The target was the toxin CcdB from Sphingobium.

Target sequence: MARFGVYRLPDDSLVLDCQSDYVDHLGTRLVVPLLHPGTMPAALPALHPCFDIDGERLMMATHLAGAVHSRLLKNPVTMLHHHHAIMRAIDTLLTGF

Starting minibinder sequence: HMKEAKELAREAFEEAREKGIRDPVEVAEIYRRKLKENGYSDGLAEALADLLREHYQRHYVNQ

Backbone model:
Amino acid sequence: MARFGVYRLPDDSLVLDCQSDYVDHLGTRLVVPLLHPGTMPAALPALHPCFDIDGERLMMATHLAGAVHSRLLKNPVTMLHHHHAIMRAIDTLLTGF
Amino acid sequence: HMKEAKELAREAFEEAREKGIRDPVEVAEIYRRKLKENGYSDGLAEALADLLREHYQRHYVNQ
Repeated sequence: MARFGVYRLPDDSLVLDCQSDYVDHLGTRLVVPLLHPGTMPAALPALHPCFDIDGERLMMATHLAGAVHSRLLKNPVTMLHHHHAIMRAIDTLLTGF
Repeated sequence: HMKEAKELAREAFEEAREKGIRDPVEVAEIYRRKLKENGYSDGLAEALADLLREHYQRHYVNQ
């Protein structure tokens, strides 16, 4: 498992691993679902950035951030390199800006 | 109704400021405690607190 990896969960959903490597002992990791655009309001554009992932346009649903067991995050489908946009979304979740 | 993560983060920043706490790890611990007190699981509280530590480090410690 690696930060900013995209993983497919057993329910066939895609999630983005947003957990920093600083916290290494939890048995869980914080993930954000990647959803098709248009299923969410666009009130805070920075909160919901979109990325092209394996030919699909997917939205980071940051307001749905949750924890999953680390064992579910074994083989990433791909790695995202949009670090600034991802961290901006997380900052917006924490502060509302 | 559970308080939102952003409301608890603001409360943690205010408590840290009132107590003169400037260490990102200590500020994040305040947040983690507030999250737990407000119904967040151990795993989620720890992960969110670490994200706040990173945010604080980027935006406040270097000022």

All structures and changes in binding described here were predicted by computation, and none was checked by experiment.

The first mutant combined Arg53→Phe and Trp-free aromatic replacement His55→Phe in helix 3 of the binder, and predicted affinity decreased sharply. Arg53 had rested against the target's Tyr22, while His55 had hydrogen-bonded to Asp91 and lain against both that residue and Thr95. The mutant could not be placed reliably on the target. Phenylalanine offers neither a charge nor a hydrogen-bonding group, so these sites may need polar side chains, although the two effects could not be separated. The starting design remained the template, the best design so far and the basis for the next mutant.

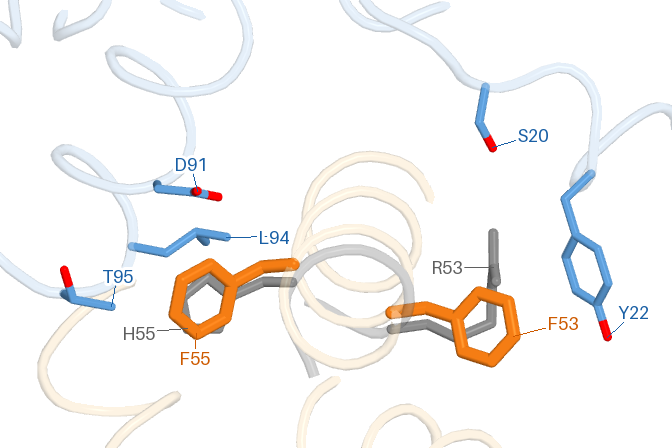
Arg53→Phe and His55→Phe near the target's Tyr22, Asp91 and Thr95, with old side chains in gray, new ones in orange and target residues in blue. Only one of the repeated predictions is pictured each time, with dashes for its possible hydrogen bonds; the discussion ignores those that don't recur across predictions.

Ala5→Pro and Ala9→Gly, made together in helix 1, were predicted to be advantageous. Ala5 had made no lasting contact, whereas Pro5 packed against the target's Leu93. Gly9, like the alanine before it, only grazed Leu94, and the binder's Lys6 gained a contact with Gly96. Proline is accommodated best near the start of a helix, and here it may have supplied useful nonpolar surface, but neither mutation was tested alone. Both were carried into the template.

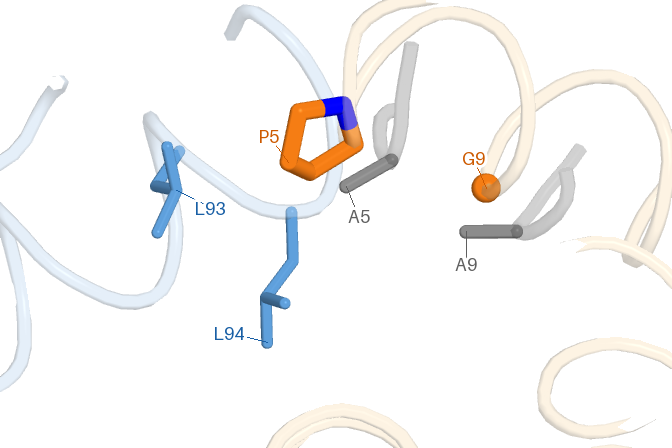
Ala5→Pro and Ala9→Gly beside the target's Leu93 and Leu94.

With Lys6→Leu, also in helix 1, predicted affinity fell steeply. Lys6 had formed a main-chain hydrogen bond with the target's Leu93 and leaned on Thr95 and Gly96, but the mutant yielded no dependable model of the complex. A branched, nonpolar side chain may fit poorly where the two backbones approach so closely. Lysine was retained.

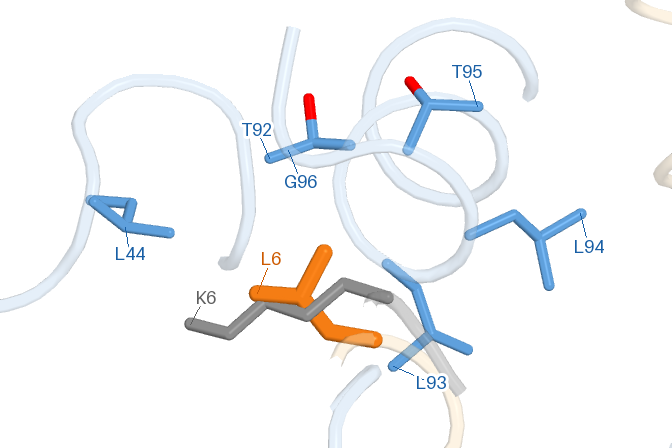
Lys6→Leu near target residues Thr92 to Gly96.

The pairing of Phe13→Leu in helix 1 with Glu54→Thr in helix 3 was predicted to be severely damaging. Phe13 had only brushed the target's Thr95, whereas Glu54 had formed a salt bridge with Arg3. No convincing bound arrangement emerged. Threonine is too short and lacks the charge to replace that bridge, which makes it the likelier cause, though a share for Leu13 could not be excluded. Neither mutation was kept.

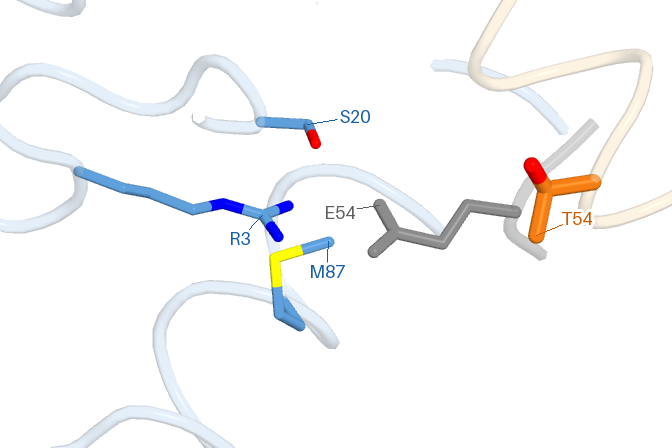
Glu54→Thr with the target's Arg3, Ser20 and Met87.

Leu44→Phe, in helix 3, decreased predicted affinity. Leucine had sat against the target's Gly66, and the larger ring reached Leu30 and Ala65 as well. Elsewhere, the binder's Phe13 settled against Thr95 and its Leu48 against Leu94. These added contacts did not explain the loss, but they showed that touching more of the target need not improve a design. The template kept leucine.

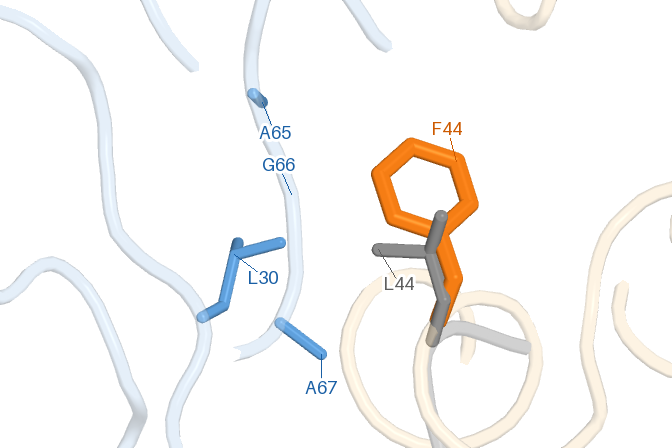
Leu44→Phe facing the target's Leu30, Ala65, Gly66 and Ala67.

A large decrease in predicted affinity followed Tyr31→Trp in helix 2. The tyrosine had packed against the target's Leu94, and with tryptophan the binder no longer took up a well-defined position. The bulkier indole may have crowded this nonpolar contact or disturbed the packing of the binder's own helices. The mutation was discarded.

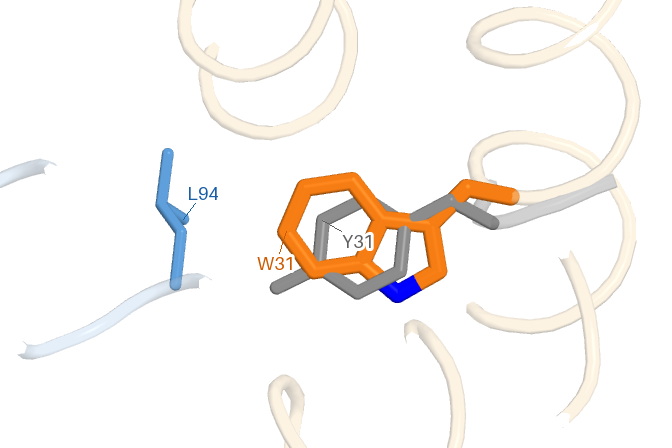
Tyr31→Trp next to the target's Leu94.

The next mutant carried Lys6→Ser, and predicted affinity increased. Serine preserved the main-chain hydrogen bond with the target's Leu93 and the contact with Thr95, giving up only the contact with Gly96. The long, charged side chain was therefore dispensable, and a small polar one may have sat more easily against the target's backbone. Ser6 entered the template.

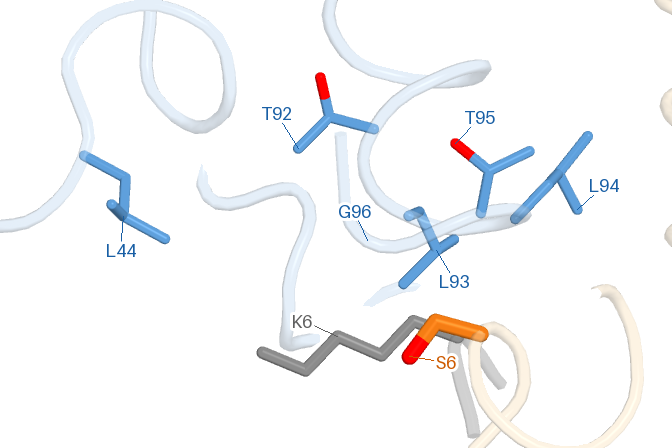
Lys6→Ser alongside the target's Leu93, Thr95 and Gly96.

Ser6→Val together with Asp50→Leu was predicted to be highly damaging. Val6 kept the main-chain bond to the target's Leu93 and touched Leu94 as well as Thr95, but the binder's Arg10 lost its hydrogen bond to the Thr95 backbone. In helix 3, Asp50 had hydrogen-bonded to Ser20 and nestled against Ser20 and Val23. Leu50 merely skimmed Gln19, Ser20 and Tyr22, although the neighboring Leu51 now met Ser20. Polar interactions thus disappeared in two regions, and either mutation could have been responsible. The template was unchanged.

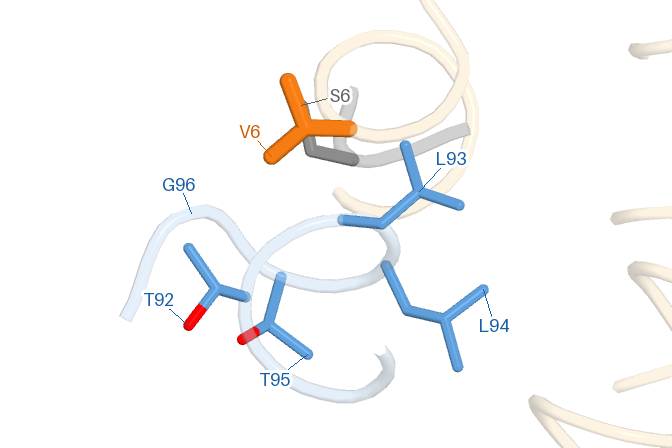
Ser6→Val near target residues Thr92 to Gly96.

Predicted affinity rose with Asn62→Asp, in the binder's C-terminal tail. Neither residue engaged the target consistently, and the only change noted at the interface was that the binder's Asp50 ceased to pack against Ser20. The contacts therefore gave no explanation. The added negative charge might have acted indirectly, through the binder's overall electrostatics. Asp62 was carried forward.

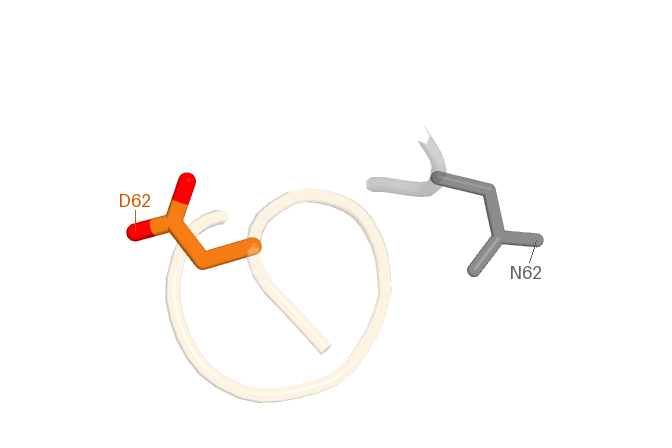
Asn62→Asp, with no target residue close enough to be drawn.

Lys36→Leu, in helix 2, was predicted to be tolerated, leaving affinity about the same. Both side chains stayed clear of the target, which probably explains why the loss of charge mattered so little. The binder's Leu51 lost its contact with the target's Leu94 without evident cost. Since nothing was gained, the template kept lysine.

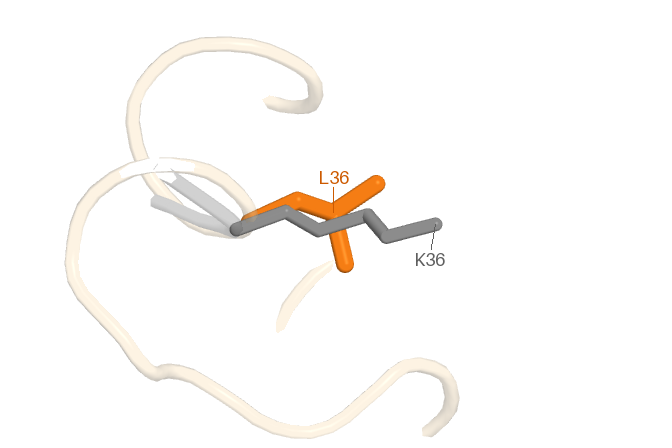
Lys36→Leu, with no target residue within drawing range.

The mutation Arg58→Ile, in helix 3, greatly decreased predicted affinity. Arg58 had formed a salt bridge with the target's Asp91, and the mutant gave no trustworthy binding mode. Isoleucine cannot pair with a carboxylate, so the loss of that bridge was the probable cause. Arginine stayed in place.

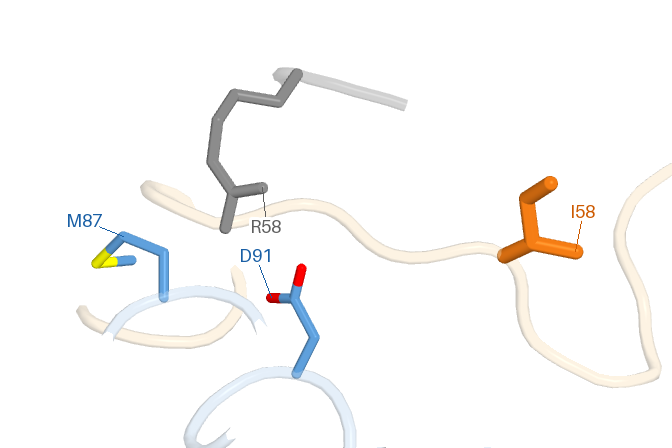
Arg58→Ile near the target's Met87 and Asp91.

Arg58→Lys was predicted to be strongly damaging as well. Although it preserved the positive charge, lysine made no persistent contact with the target's Asp91 or any other target residue, and the binder's Leu51 drew away from Leu94. Charge alone was apparently insufficient. Arginine reaches farther, and its flat guanidinium group can engage both oxygens of a carboxylate. The mutant was set aside.

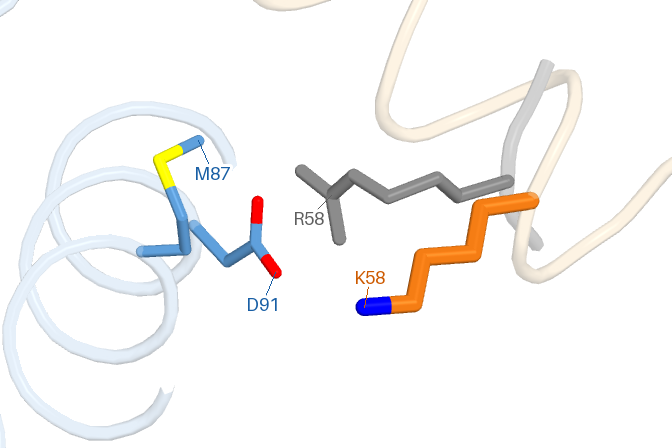
Arg58→Lys near the target's Met87 and Asp91.

When Ser6→Thr was introduced, predicted affinity decreased. Threonine retained the main-chain bond to the target's Leu93 and the contact with Thr95, and its hydroxyl added a hydrogen bond to the Leu93 backbone. However, the binder's Arg10 lost its bond to the Thr95 backbone, and Leu51 lost touch with Leu94. The Arg10 bond had also vanished in the mutant containing Val6, suggesting that a β-branched side chain here shifts helix 1 unfavorably. Serine was retained.

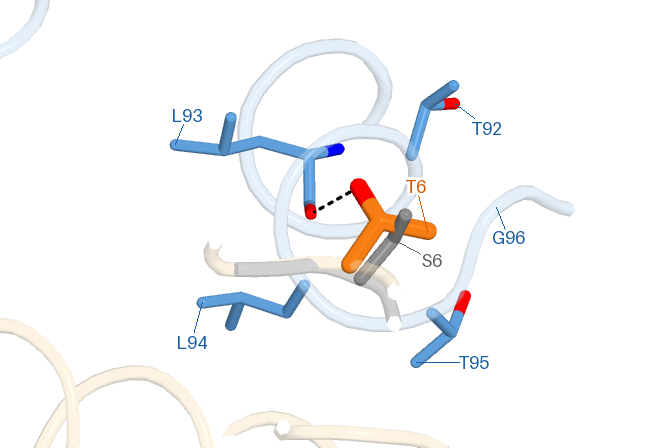
Ser6→Thr beside the target's Leu93, Leu94 and Thr95.

Ser6→Tyr, at the same site, was also predicted to be damaging. Tyrosine kept the main-chain bond to the target's Leu93 and lay against Thr95 and Gly96, much as lysine had. No lost contact accounted for the result. Serine, the smallest residue tried here, had outperformed the others, though size alone could not explain why leucine upset the complex when tyrosine did not. The template again kept Ser6.

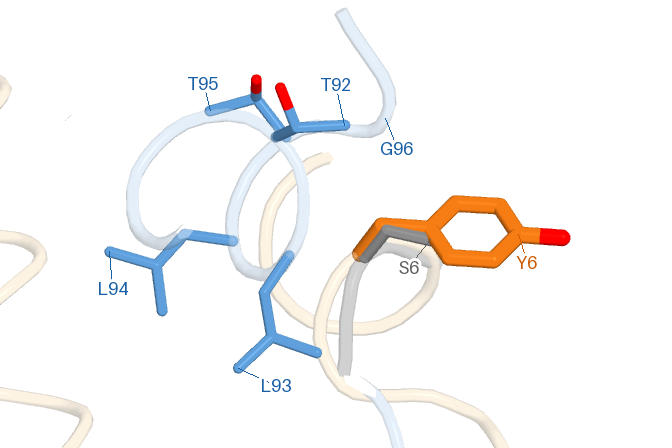
Ser6→Tyr beside the target's Leu93, Thr95 and Gly96.

Combining Met2→Pro with Arg58→Leu produced a steep drop in predicted affinity. Position 2, in the binder's N-terminal tail, had no regular contact with the target before or after. Leu58 left the target's Asp91 without its salt bridge and found no other partner, while the binder's His55 slipped off Thr95. The proline was not tested alone, but the earlier results at position 58 suggested that losing arginine was enough to explain the drop. Both mutations were rejected.

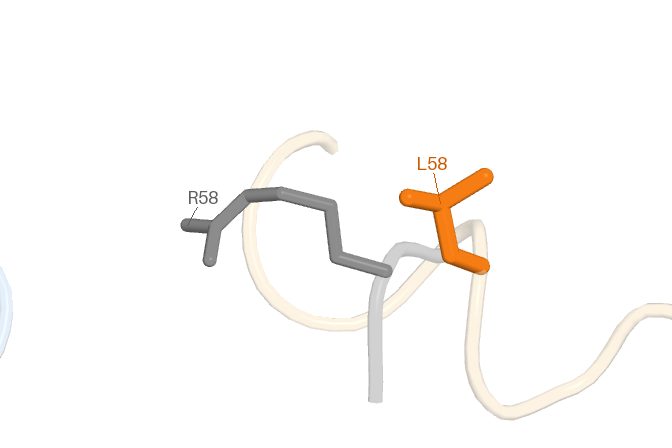
Arg58→Leu, with the earlier binder laid onto the mutant's position and no target residue near enough to be drawn.

Ala47→Gly, in helix 3, was predicted to be advantageous. The alanine methyl group had pressed against the target's Leu30, whereas glycine made only glancing contact with Leu30 and Gln19. Glycine usually destabilizes a helix, so the gain was not an obvious one. Removing the methyl group may have let the helix settle more comfortably against the target, although the contacts did not establish this. The mutant became the template.

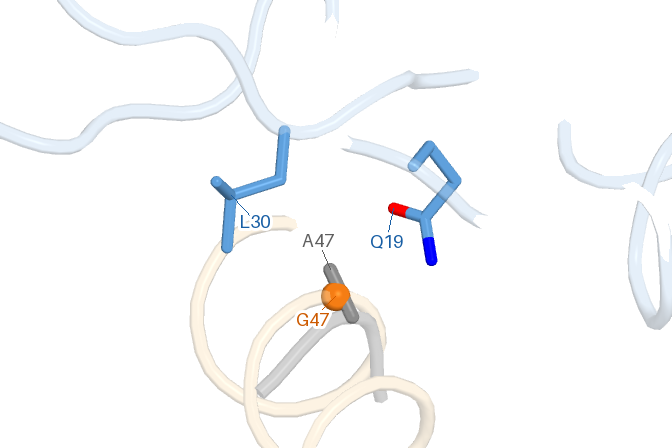
Ala47→Gly opposite the target's Gln19 and Leu30.

Leu51→Ile, one turn farther along helix 3, caused predicted affinity to decrease sharply. Both isomers packed against the target's Leu30, Ile90 and Leu94, but the binder's His55 exchanged its contact with Thr95 for one with Leu94. With the same partners at position 51, the explanation probably lay in shape. Isoleucine branches closer to the backbone and is less suited to a helix, so it may have filled this hydrophobic site poorly and displaced its neighbor. Leucine was kept.

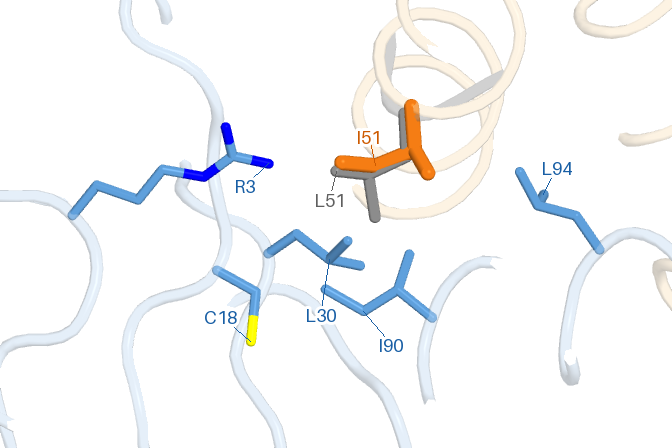
Leu51→Ile among the target's Leu30, Ile90 and Leu94.

The mutation Glu54→Pro was predicted to be severely damaging. Glu54 had paired with the target's Arg3, and without it no credible complex was obtained. Proline removes the charge and also interrupts backbone hydrogen bonding within helix 3. Either effect could have contributed, but loss of the salt bridge was the feature shared with the earlier mutant containing Thr54. Glutamate remained in the template.

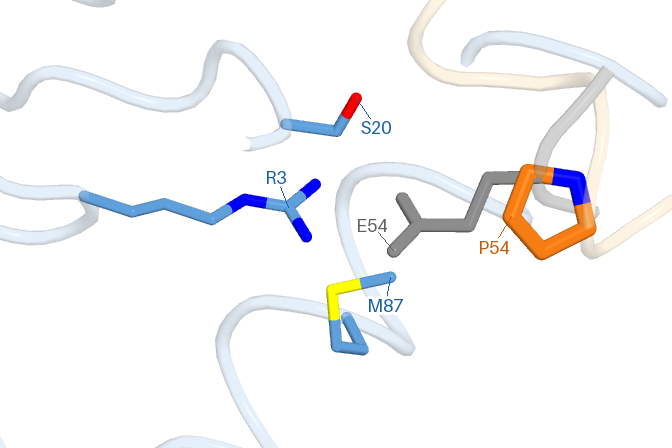
Glu54→Pro with the target's Arg3, Ser20 and Met87.

With Arg53→Ser, predicted affinity decreased greatly. In the template, Arg53 had hydrogen-bonded to the target's Ser20 and lain against Tyr22. Serine maintained neither interaction, and the binder's Asp50 lost its own hydrogen bond to Ser20. Together with the earlier mutant containing Phe53, this suggested that the site needs both reach and hydrogen-bonding ability, and that Arg53 may help to position Asp50. The mutation was not adopted.

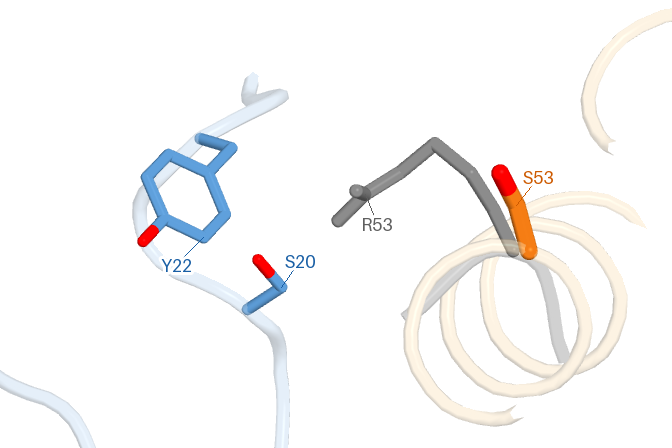
Arg53→Ser near the target's Ser20 and Tyr22.

The best design overall carried Ala5→Pro, Lys6→Ser, Ala9→Gly, Ala47→Gly and Asn62→Asp. Its predicted affinity was far higher than that of the starting design, and its interface was modelled with confidence.

Final sequence: HMKEPSELGREAFEEAREKGIRDPVEVAEIYRRKLKENGYSDGLAEGLADLLREHYQRHYVDQ

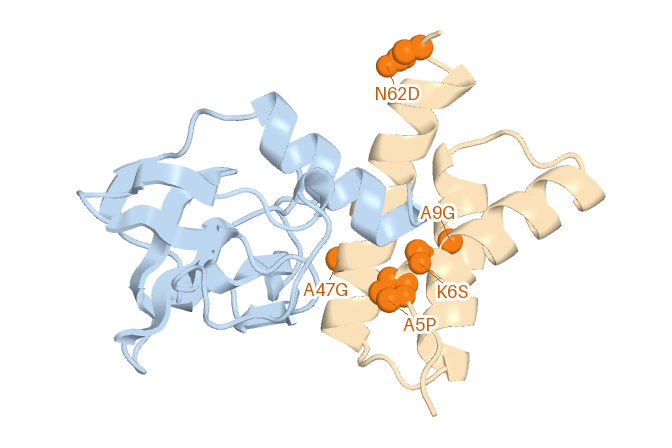
The final complex, with the target in pale blue, the binder in pale orange and the side chains that differ from the starting design as orange spheres.

Against this target, the predictions favored a closely fitted hydrophobic center bordered by specific polar interactions, mostly from helix 3. At the center, the binder's Leu51 met the target's Leu30, Ile90 and Leu94, supported by Leu48 on Leu30, Tyr31 on Leu94 and Leu44 on Gly66. Around it, the models favored glutamate at binder position 54 for the target's Arg3, and arginine at 58 and histidine at 55 for Asp91. Asp50 and Arg53 served the target's loop from Gln19 to Val23, both hydrogen-bonding to Ser20. The evidence for His55 and Asp50 was less direct, because each was changed only in a double mutant.

The predictions also favored small residues where the binder came close to the target: glycine at position 47, near Leu30, and serine at 6, where the binder's main chain bonded to Leu93 and nearby Arg10 reached the Thr95 backbone. Pro5 with Gly9 was favored as a pair, and Asp62 for reasons the contacts did not reveal. The changes to avoid, according to the models, were larger aromatic residues at 31 and 44, β-branched residues at 6 and 51, larger side chains generally at 6, and removal of the charged groups at 53, 54 and 58, where even lysine could not stand in for Arg58.